# Recognizing a charged helical surface: a nanobody against MntR

MntR is a bacterial transcriptional regulator that responds to manganese. The site considered here is mostly helical, with lysines and carboxylates interspersed among leucines, valines and aromatic rings. Covering its nonpolar groups releases water favorably, but covering their charged neighbors is costly unless they find new partners. A binder has to reconcile the two on one surface.

The target sequence is: MTLKSSSEMYLETIYILSKSKPFVRSIDVAEYMNYSRPSVSRGIGILKKGNYITVDHNGHITLTDSGLLLAQKIYERHTVLSKVLMILGVDEETATEDACKIEHIISDKSFQALKKHVQDNKAL

The starting nanobody is: QVQLQESGGGLVQPGGSLRLSCAASGFTLSYYNMSWVRQAPGEGREWVSYIMSFDDDEYYARSVKGRFTIARDNVKNTLYLLMDSLKSDDTAVYYCARLGSESDSGGADIHWGQGTQVTVSS

A model of the two together, with the target as the first chain:
């Protein structure tokens, strides 16, 4: 089952929050994304149904193995794409915004080729 | 060929410390995302920690955060897991894993080491 880009954004957000918070709840996701509670609730539901997360009786969200791997993939895309754009002269704000747009749609083949090129050459 | 060889496991008392090593050969460790995974008897796998190749960003499972540290030595081509404040719940076989390129099937090609036993008991 392939997640849509909007669902991937919720998954990445859960991953980011889990690095800094002891517990992640849907309200934390809504605040981080500045999204409505109903929209976040639907996104959480899709992730739960897809077995990317679990939610316990206290509302605490945990990434499953598949959720963690996918979140790490998306997060890596964000960091690499942001860095590449800044190296090419794009300001940090624009680079981060554009990386967020690109990270959910770029094919893995294209991303890995880009990452490898940067790692092999140390410079663009 | 890709090889991952773990070492440094053993028997330790609660509250003790261990350092696990994973010697990598057949590839350059700094180009790959790397992980430590553990499996206790009769339980599923638990992803303990991982480190990203691009920026060395680190992830830790809640059960080990603040006690375990993942580290990479690119000169020795070796991954480490520094484990402090060990508890009986940390008893497991610990595997080093190289995370491969993500595929459209949603899985990664994962290369596993043979594992090293960590036993925490009084």

Every structure and every effect on binding described here is computed, not measured. Residues are numbered sequentially along each chain, not by an antibody scheme. Each trial makes substitutions in the best nanobody so far, called the parent, and is compared with it.

## 1. Tyr31Asp and Glu102Asp

With Tyr31Asp and Glu102Asp, the nanobody is predicted to end up binding far worse. In the parent, Tyr31 of CDR1 rests against the target's Gln119, and Glu102 of CDR3 against the target's Lys73. One substitution trades a broad ring for a small carboxylate, while the other keeps the charge but shortens its reach. The variant cannot be placed reliably on the target, and either change could be responsible. The parent is kept.

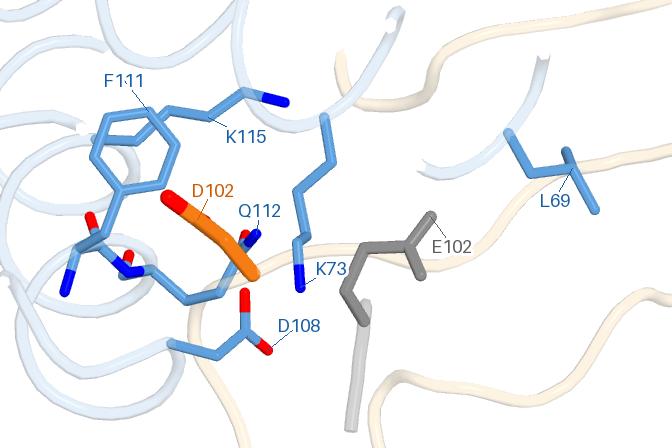
Glu102Asp is laid onto the parent's pose, with the old side chain gray, the new one orange, and target residues including Lys73 and Asp108 blue. These views use one predicted model apiece and draw its polar contacts as dashes; a bond that most other predictions lack is treated as absent in the text.

## 2. Ser101Tyr

The change is Ser101Tyr, and the predicted verdict is neutral for binding. The serine, in CDR3, only grazes the target's Asp108 and Gln112, whereas the tyrosine settles against Gln112. Laying a ring on this polar side chain apparently brings little net benefit, and the substitution is not retained.

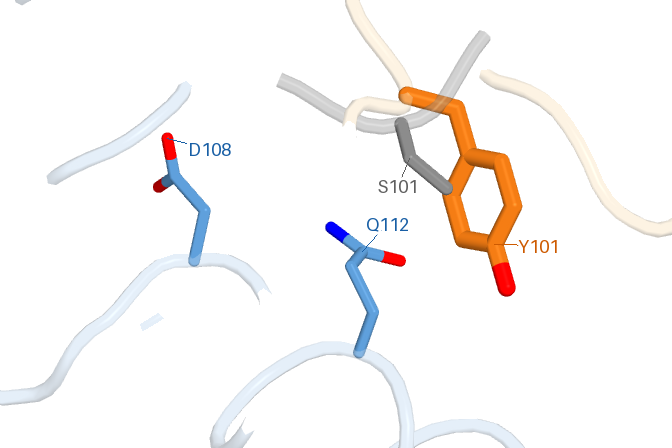
Ser101Tyr is shown with the target's Asp108 and Gln112.

## 3. Tyr50Ser

In the prediction, the Tyr50Ser variant looks like a far worse binder than the parent. Tyr50 of CDR2 lies against the target's Gln72, and with serine there, no dependable binding arrangement emerges. Serine preserves a hydroxyl but lacks the ring's length and surface, which suggests that this position has space to fill. Tyr50 stays.

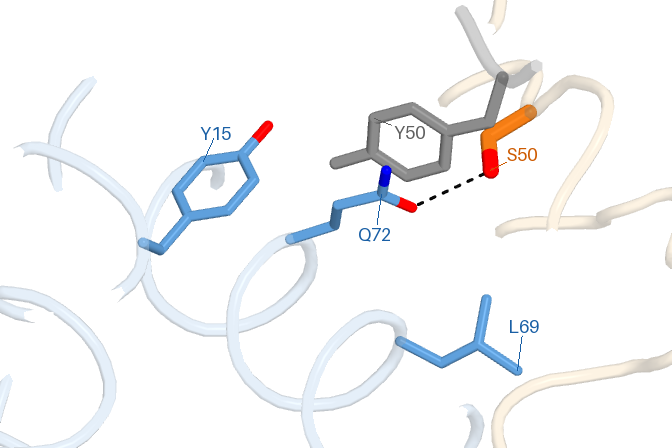
Tyr50Ser is shown with the target's Tyr15, Leu69 and Gln72.

## 4. Phe54Leu and Glu102Met

The model suggests that Phe54Leu with Glu102Met leaves affinity much lower than before. Phe54 of CDR2 covers the target's Val80, Lys83 and Val118, a largely nonpolar patch that leucine may fill less completely. In CDR3, methionine removes a negative charge beside the target's Lys73. The variant's placement is uncertain and the two effects cannot be separated, so both substitutions are set aside.

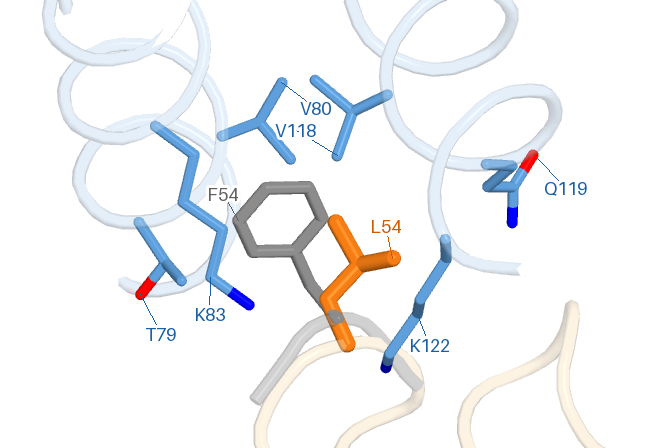
Phe54Leu is shown with target residues including Val80, Lys83 and Val118.

## 5. Leu99Ile

As for Leu99Ile, the nanobody is predicted to bind better. Leu99 of CDR3 merely brushes the target's Gln72, and the isoleucine makes no persistent target contact. Farther along the loop, however, the binder's Glu102 gains a salt bridge to the target's Lys73 and comes against the target's Asp108. Isoleucine branches closer to the backbone than leucine and may act by adjusting the loop's shape. This variant becomes the parent.

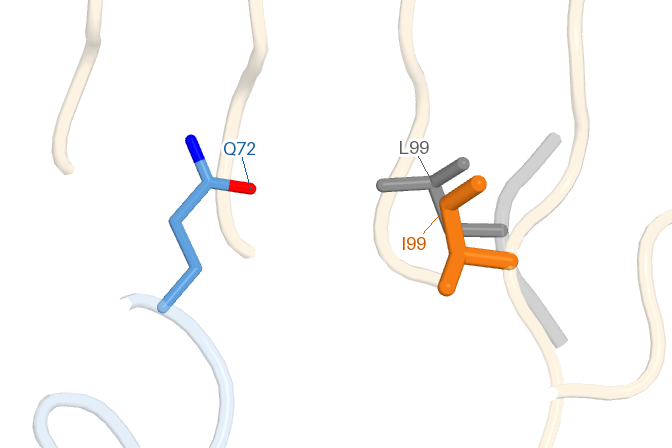
Leu99Ile is shown with the target's Gln72.

## 6. Asn33Ile and Phe54Pro

Asn33Ile and Phe54Pro together are computed to be strongly destabilizing for binding. Asn33 of CDR1 hydrogen-bonds to the target's Glu76, which an isoleucine side chain cannot do. Proline removes the binder's Phe54 ring from its nonpolar patch and constrains the CDR2 backbone. No trustworthy complex is obtained, and either change might account for that. Neither is kept.

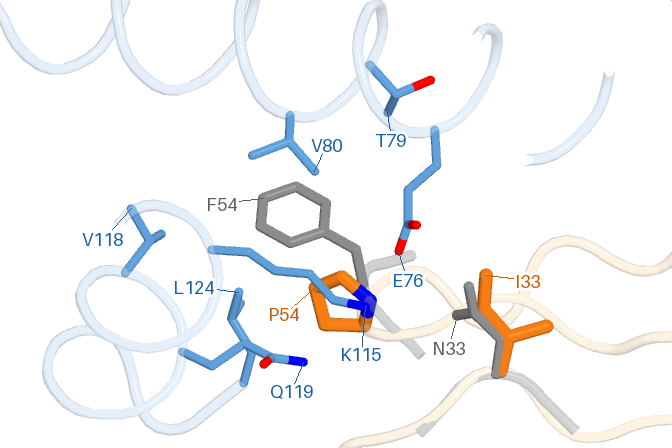
Asn33Ile and Phe54Pro are laid onto the parent's pose, near target residues including Glu76, Val80 and Val118.

## 7. Met52Val and Asp55Asn

The variant carrying Met52Val and Asp55Asn is modelled as a far worse binder than the parent. In the parent's CDR2, Met52 leans on the target's Glu76, while Asp55 scarcely reaches the target's Thr79. Valine may be too short to replace the flexible methionine, but neutralizing the aspartate could also matter. The variant's position on the target is unresolved, and the parent stands.

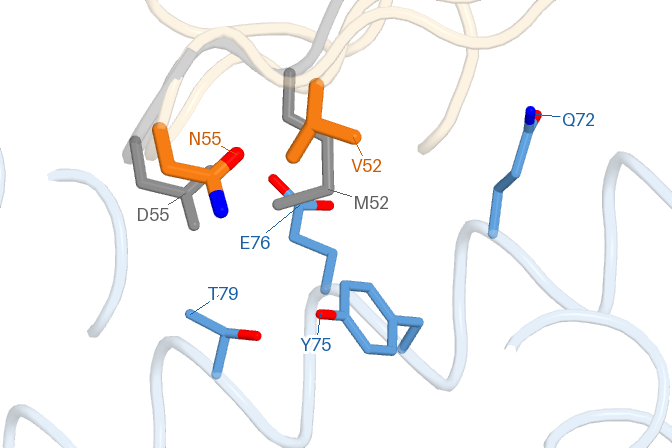
Met52Val and Asp55Asn are shown with the target's Gln72, Tyr75, Glu76 and Thr79.

## 8. Tyr31Lys

The model suggests that Tyr31Lys lowers affinity sharply. In this parent, Tyr31 hydrogen-bonds to the target's Asp120. Lysine could in principle pair with that carboxylate, yet the variant finds no convincing fit. The ring's shape may be needed, or a positive charge may be unwelcome near the target's Lys116. Tyr31 is retained.

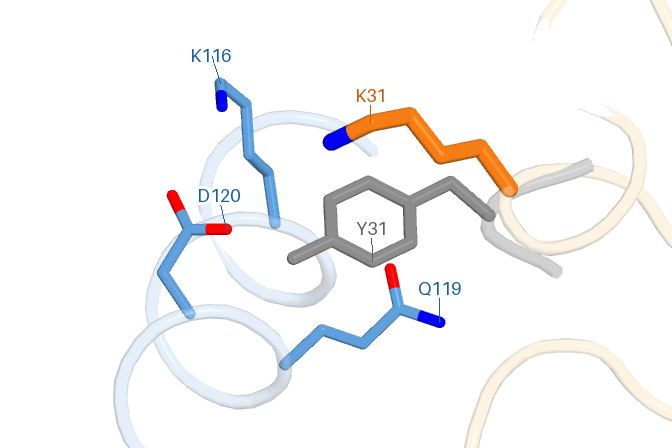
Tyr31Lys is shown with the target's Lys116, Gln119 and Asp120.

## 9. Gly100Asp and Ser101Tyr

With Gly100Asp and Ser101Tyr, the nanobody is expected to end up binding better. Position 100 of CDR3 has no lasting target contact before or after. The binder's Ser101 lies against the target's Gln112, whereas Tyr101 hydrogen-bonds to the backbone of the target's Leu69 and rests on the target's Lys73.

The binder's Glu102 loses its salt bridge to that lysine and a backbone hydrogen bond to the target's Asp108, but also escapes that aspartate's like charge, which the binder's Asp104 now approaches. Ser101Tyr alone is neutral in trial 2, so its new placement may depend on Asp100, Ile99 or both. Neither new substitution can be credited separately, and both enter the parent.

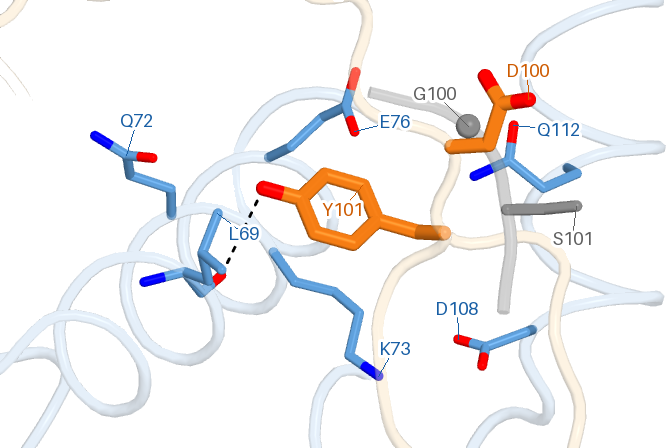
Gly100Asp and Ser101Tyr are shown with target residues including Leu69, Lys73, Asp108 and Gln112.

## 10. Asp57Tyr

For Asp57Tyr, the computed verdict is a large destabilization of binding. Asp57 of CDR2 forms a salt bridge with the target's Lys19. Tyrosine instead lies against the target's Tyr15, Lys19 and Tyr75. The broader packing apparently fails to repay the loss of the charge pair, and the aspartate stays.

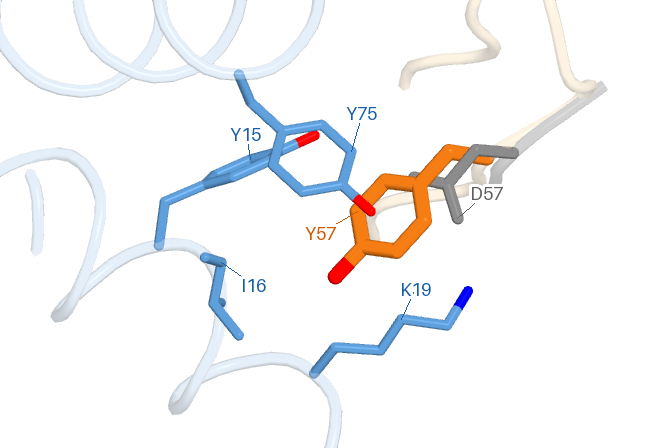
Asp57Tyr is shown with the target's Tyr15, Ile16, Lys19 and Tyr75.

## 11. Asn33Leu

The Asn33Leu variant looks, by computation, like a far worse binder than the parent. Leucine is close to asparagine in size but cannot donate its hydrogen bond to the target's Glu76, and no well-defined complex results. A likely cost is a carboxylate left facing hydrocarbon. The parent is unchanged.

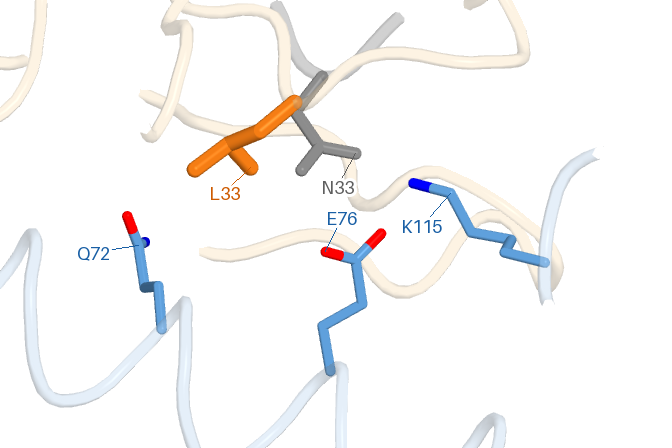
Asn33Leu is shown with the target's Gln72, Glu76 and Lys115.

## 12. Asn33Gln and Asp57Leu

Asn33Gln with Asp57Leu leaves predicted affinity much lower than before. Glutamine keeps the amide that serves the target's Glu76 but extends it by a methylene, while leucine cannot form the salt bridge to the target's Lys19. The variant has no reliable placement. Losing the charge might suffice, so glutamine's own effect remains open. Neither substitution goes forward.

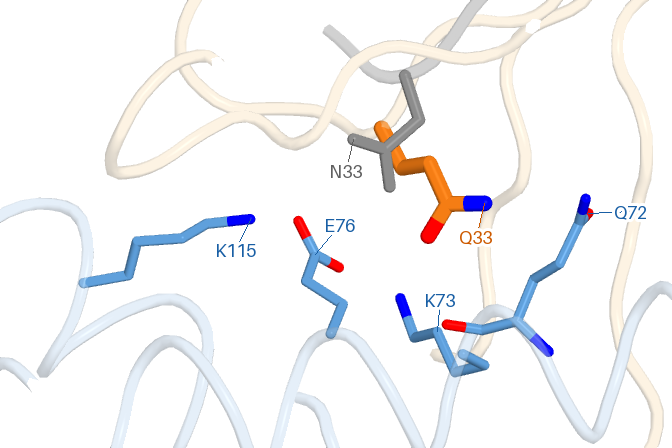
Asn33Gln is shown with the target's Gln72, Lys73, Glu76 and Lys115.

## 13. Asp57Pro

As for Asp57Pro, the nanobody is predicted to bind far worse. The salt bridge to the target's Lys19 dwindles to a glancing contact, and the binder's Phe54 loses its packing against the target's Lys83 and Val118. Besides removing the charge, proline may distort CDR2 enough to unseat the ring. The parent is kept.

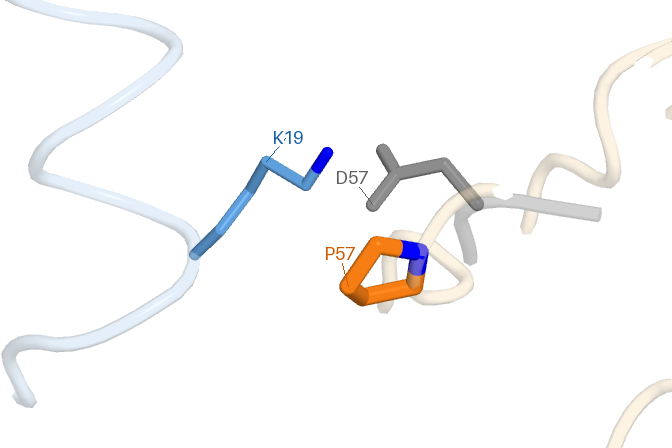
Asp57Pro is shown beside the target's Lys19, with the parent laid onto the variant's pose.

## 14. Asp56Gly

The change is Asp56Gly, and the predicted verdict is stabilizing for binding. Neither residue at this CDR2 position touches the target consistently, so direct contacts do not explain the gain. Elsewhere, the binder's Asp104 no longer sits close to the like charge of the target's Asp108. That relief may contribute, as may glycine's backbone freedom. The substitution is carried forward.

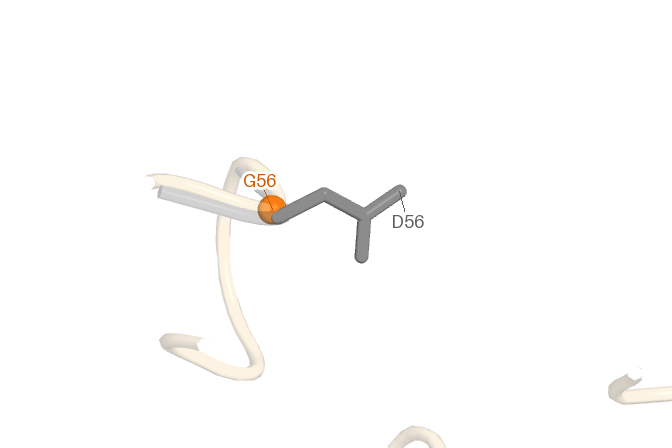
Asp56Gly is shown with no target residue close enough to be drawn.

## 15. Asn33Val

The Asn33Val variant is modelled as a much poorer binder than the parent. Valine only skims the target's Glu76, and the hydrogen bond is gone. The binder's Tyr31 exchanges its hydrogen bond to the target's Asp120 for a backbone one to the target's Lys115, and framework Trp47 leaves the target's Asp65 and Leu68. The binder's Tyr50 and Phe54 gain packing on the target's Leu68 and Lys115, respectively. These shifts suggest that Asn33 helps hold the whole interface in register, and it is retained.

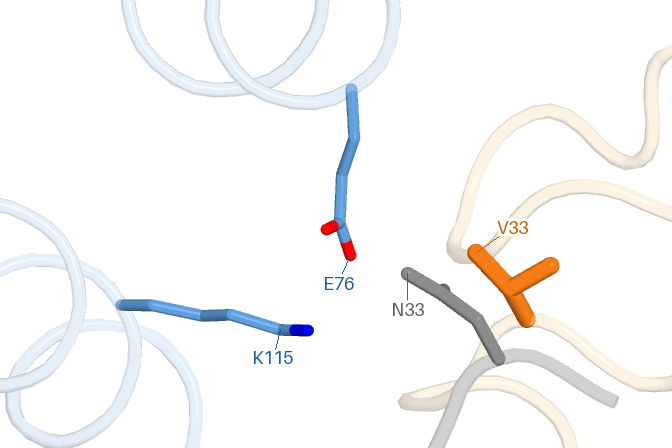
Asn33Val is shown with the target's Glu76 and Lys115.

## The resulting design and what the site asks for

The best design combines Asp56Gly, Leu99Ile, Gly100Asp and Ser101Tyr, and is predicted to bind far better than the start, with a confidently modelled interface.

Its sequence is: QVQLQESGGGLVQPGGSLRLSCAASGFTLSYYNMSWVRQAPGEGREWVSYIMSFDGDEYYARSVKGRFTIARDNVKNTLYLLMDSLKSDDTAVYYCARIDYESDSGGADIHWGQGTQVTVSS

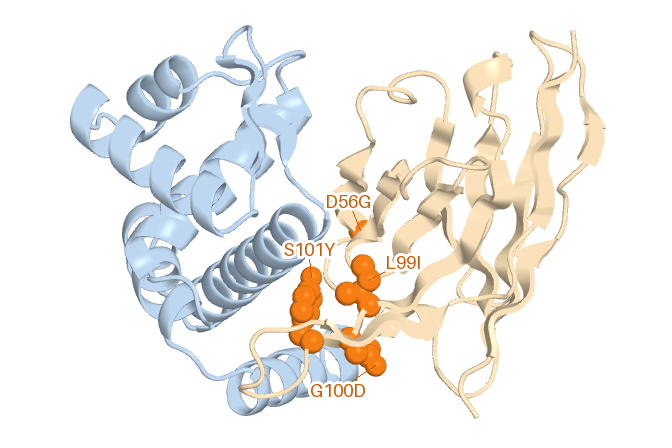
The whole complex shows the target in pale blue, the binder in pale orange, and the side chains that differ from the start as orange spheres.

The predictions favor two well-matched polar side chains on the binder: asparagine at 33 for the target's Glu76, and aspartate at 57 for the target's Lys19. Around them they favor aromatic rings, with the binder's Tyr50 on the target's Gln72 and its Tyr31 on the target's Gln119 and Asp120. The binder's Phe54 covers the patch around the target's Val80 and Val118, and its Met52 lies along the target's Tyr75, Glu76 and Thr79, although both are tested only in paired substitutions. The binder's Trp47, Glu58, Tyr59, Arg62 and Lys65 add contacts whose importance is untested.

In CDR3, the predictions favor Ile99 and the pairing of Asp100 with Tyr101. In the best design, both the isoleucine and the tyrosine reach the target's Leu69. Glycine is preferred to aspartate at binder position 56. The predicted gains thus come from loop positions that begin with little or no target contact. The changes to avoid are shrinking or charging the contact tyrosines, putting proline at 57, and replacing a matched polar group with a nonpolar or aromatic one, even when it touches more of the target.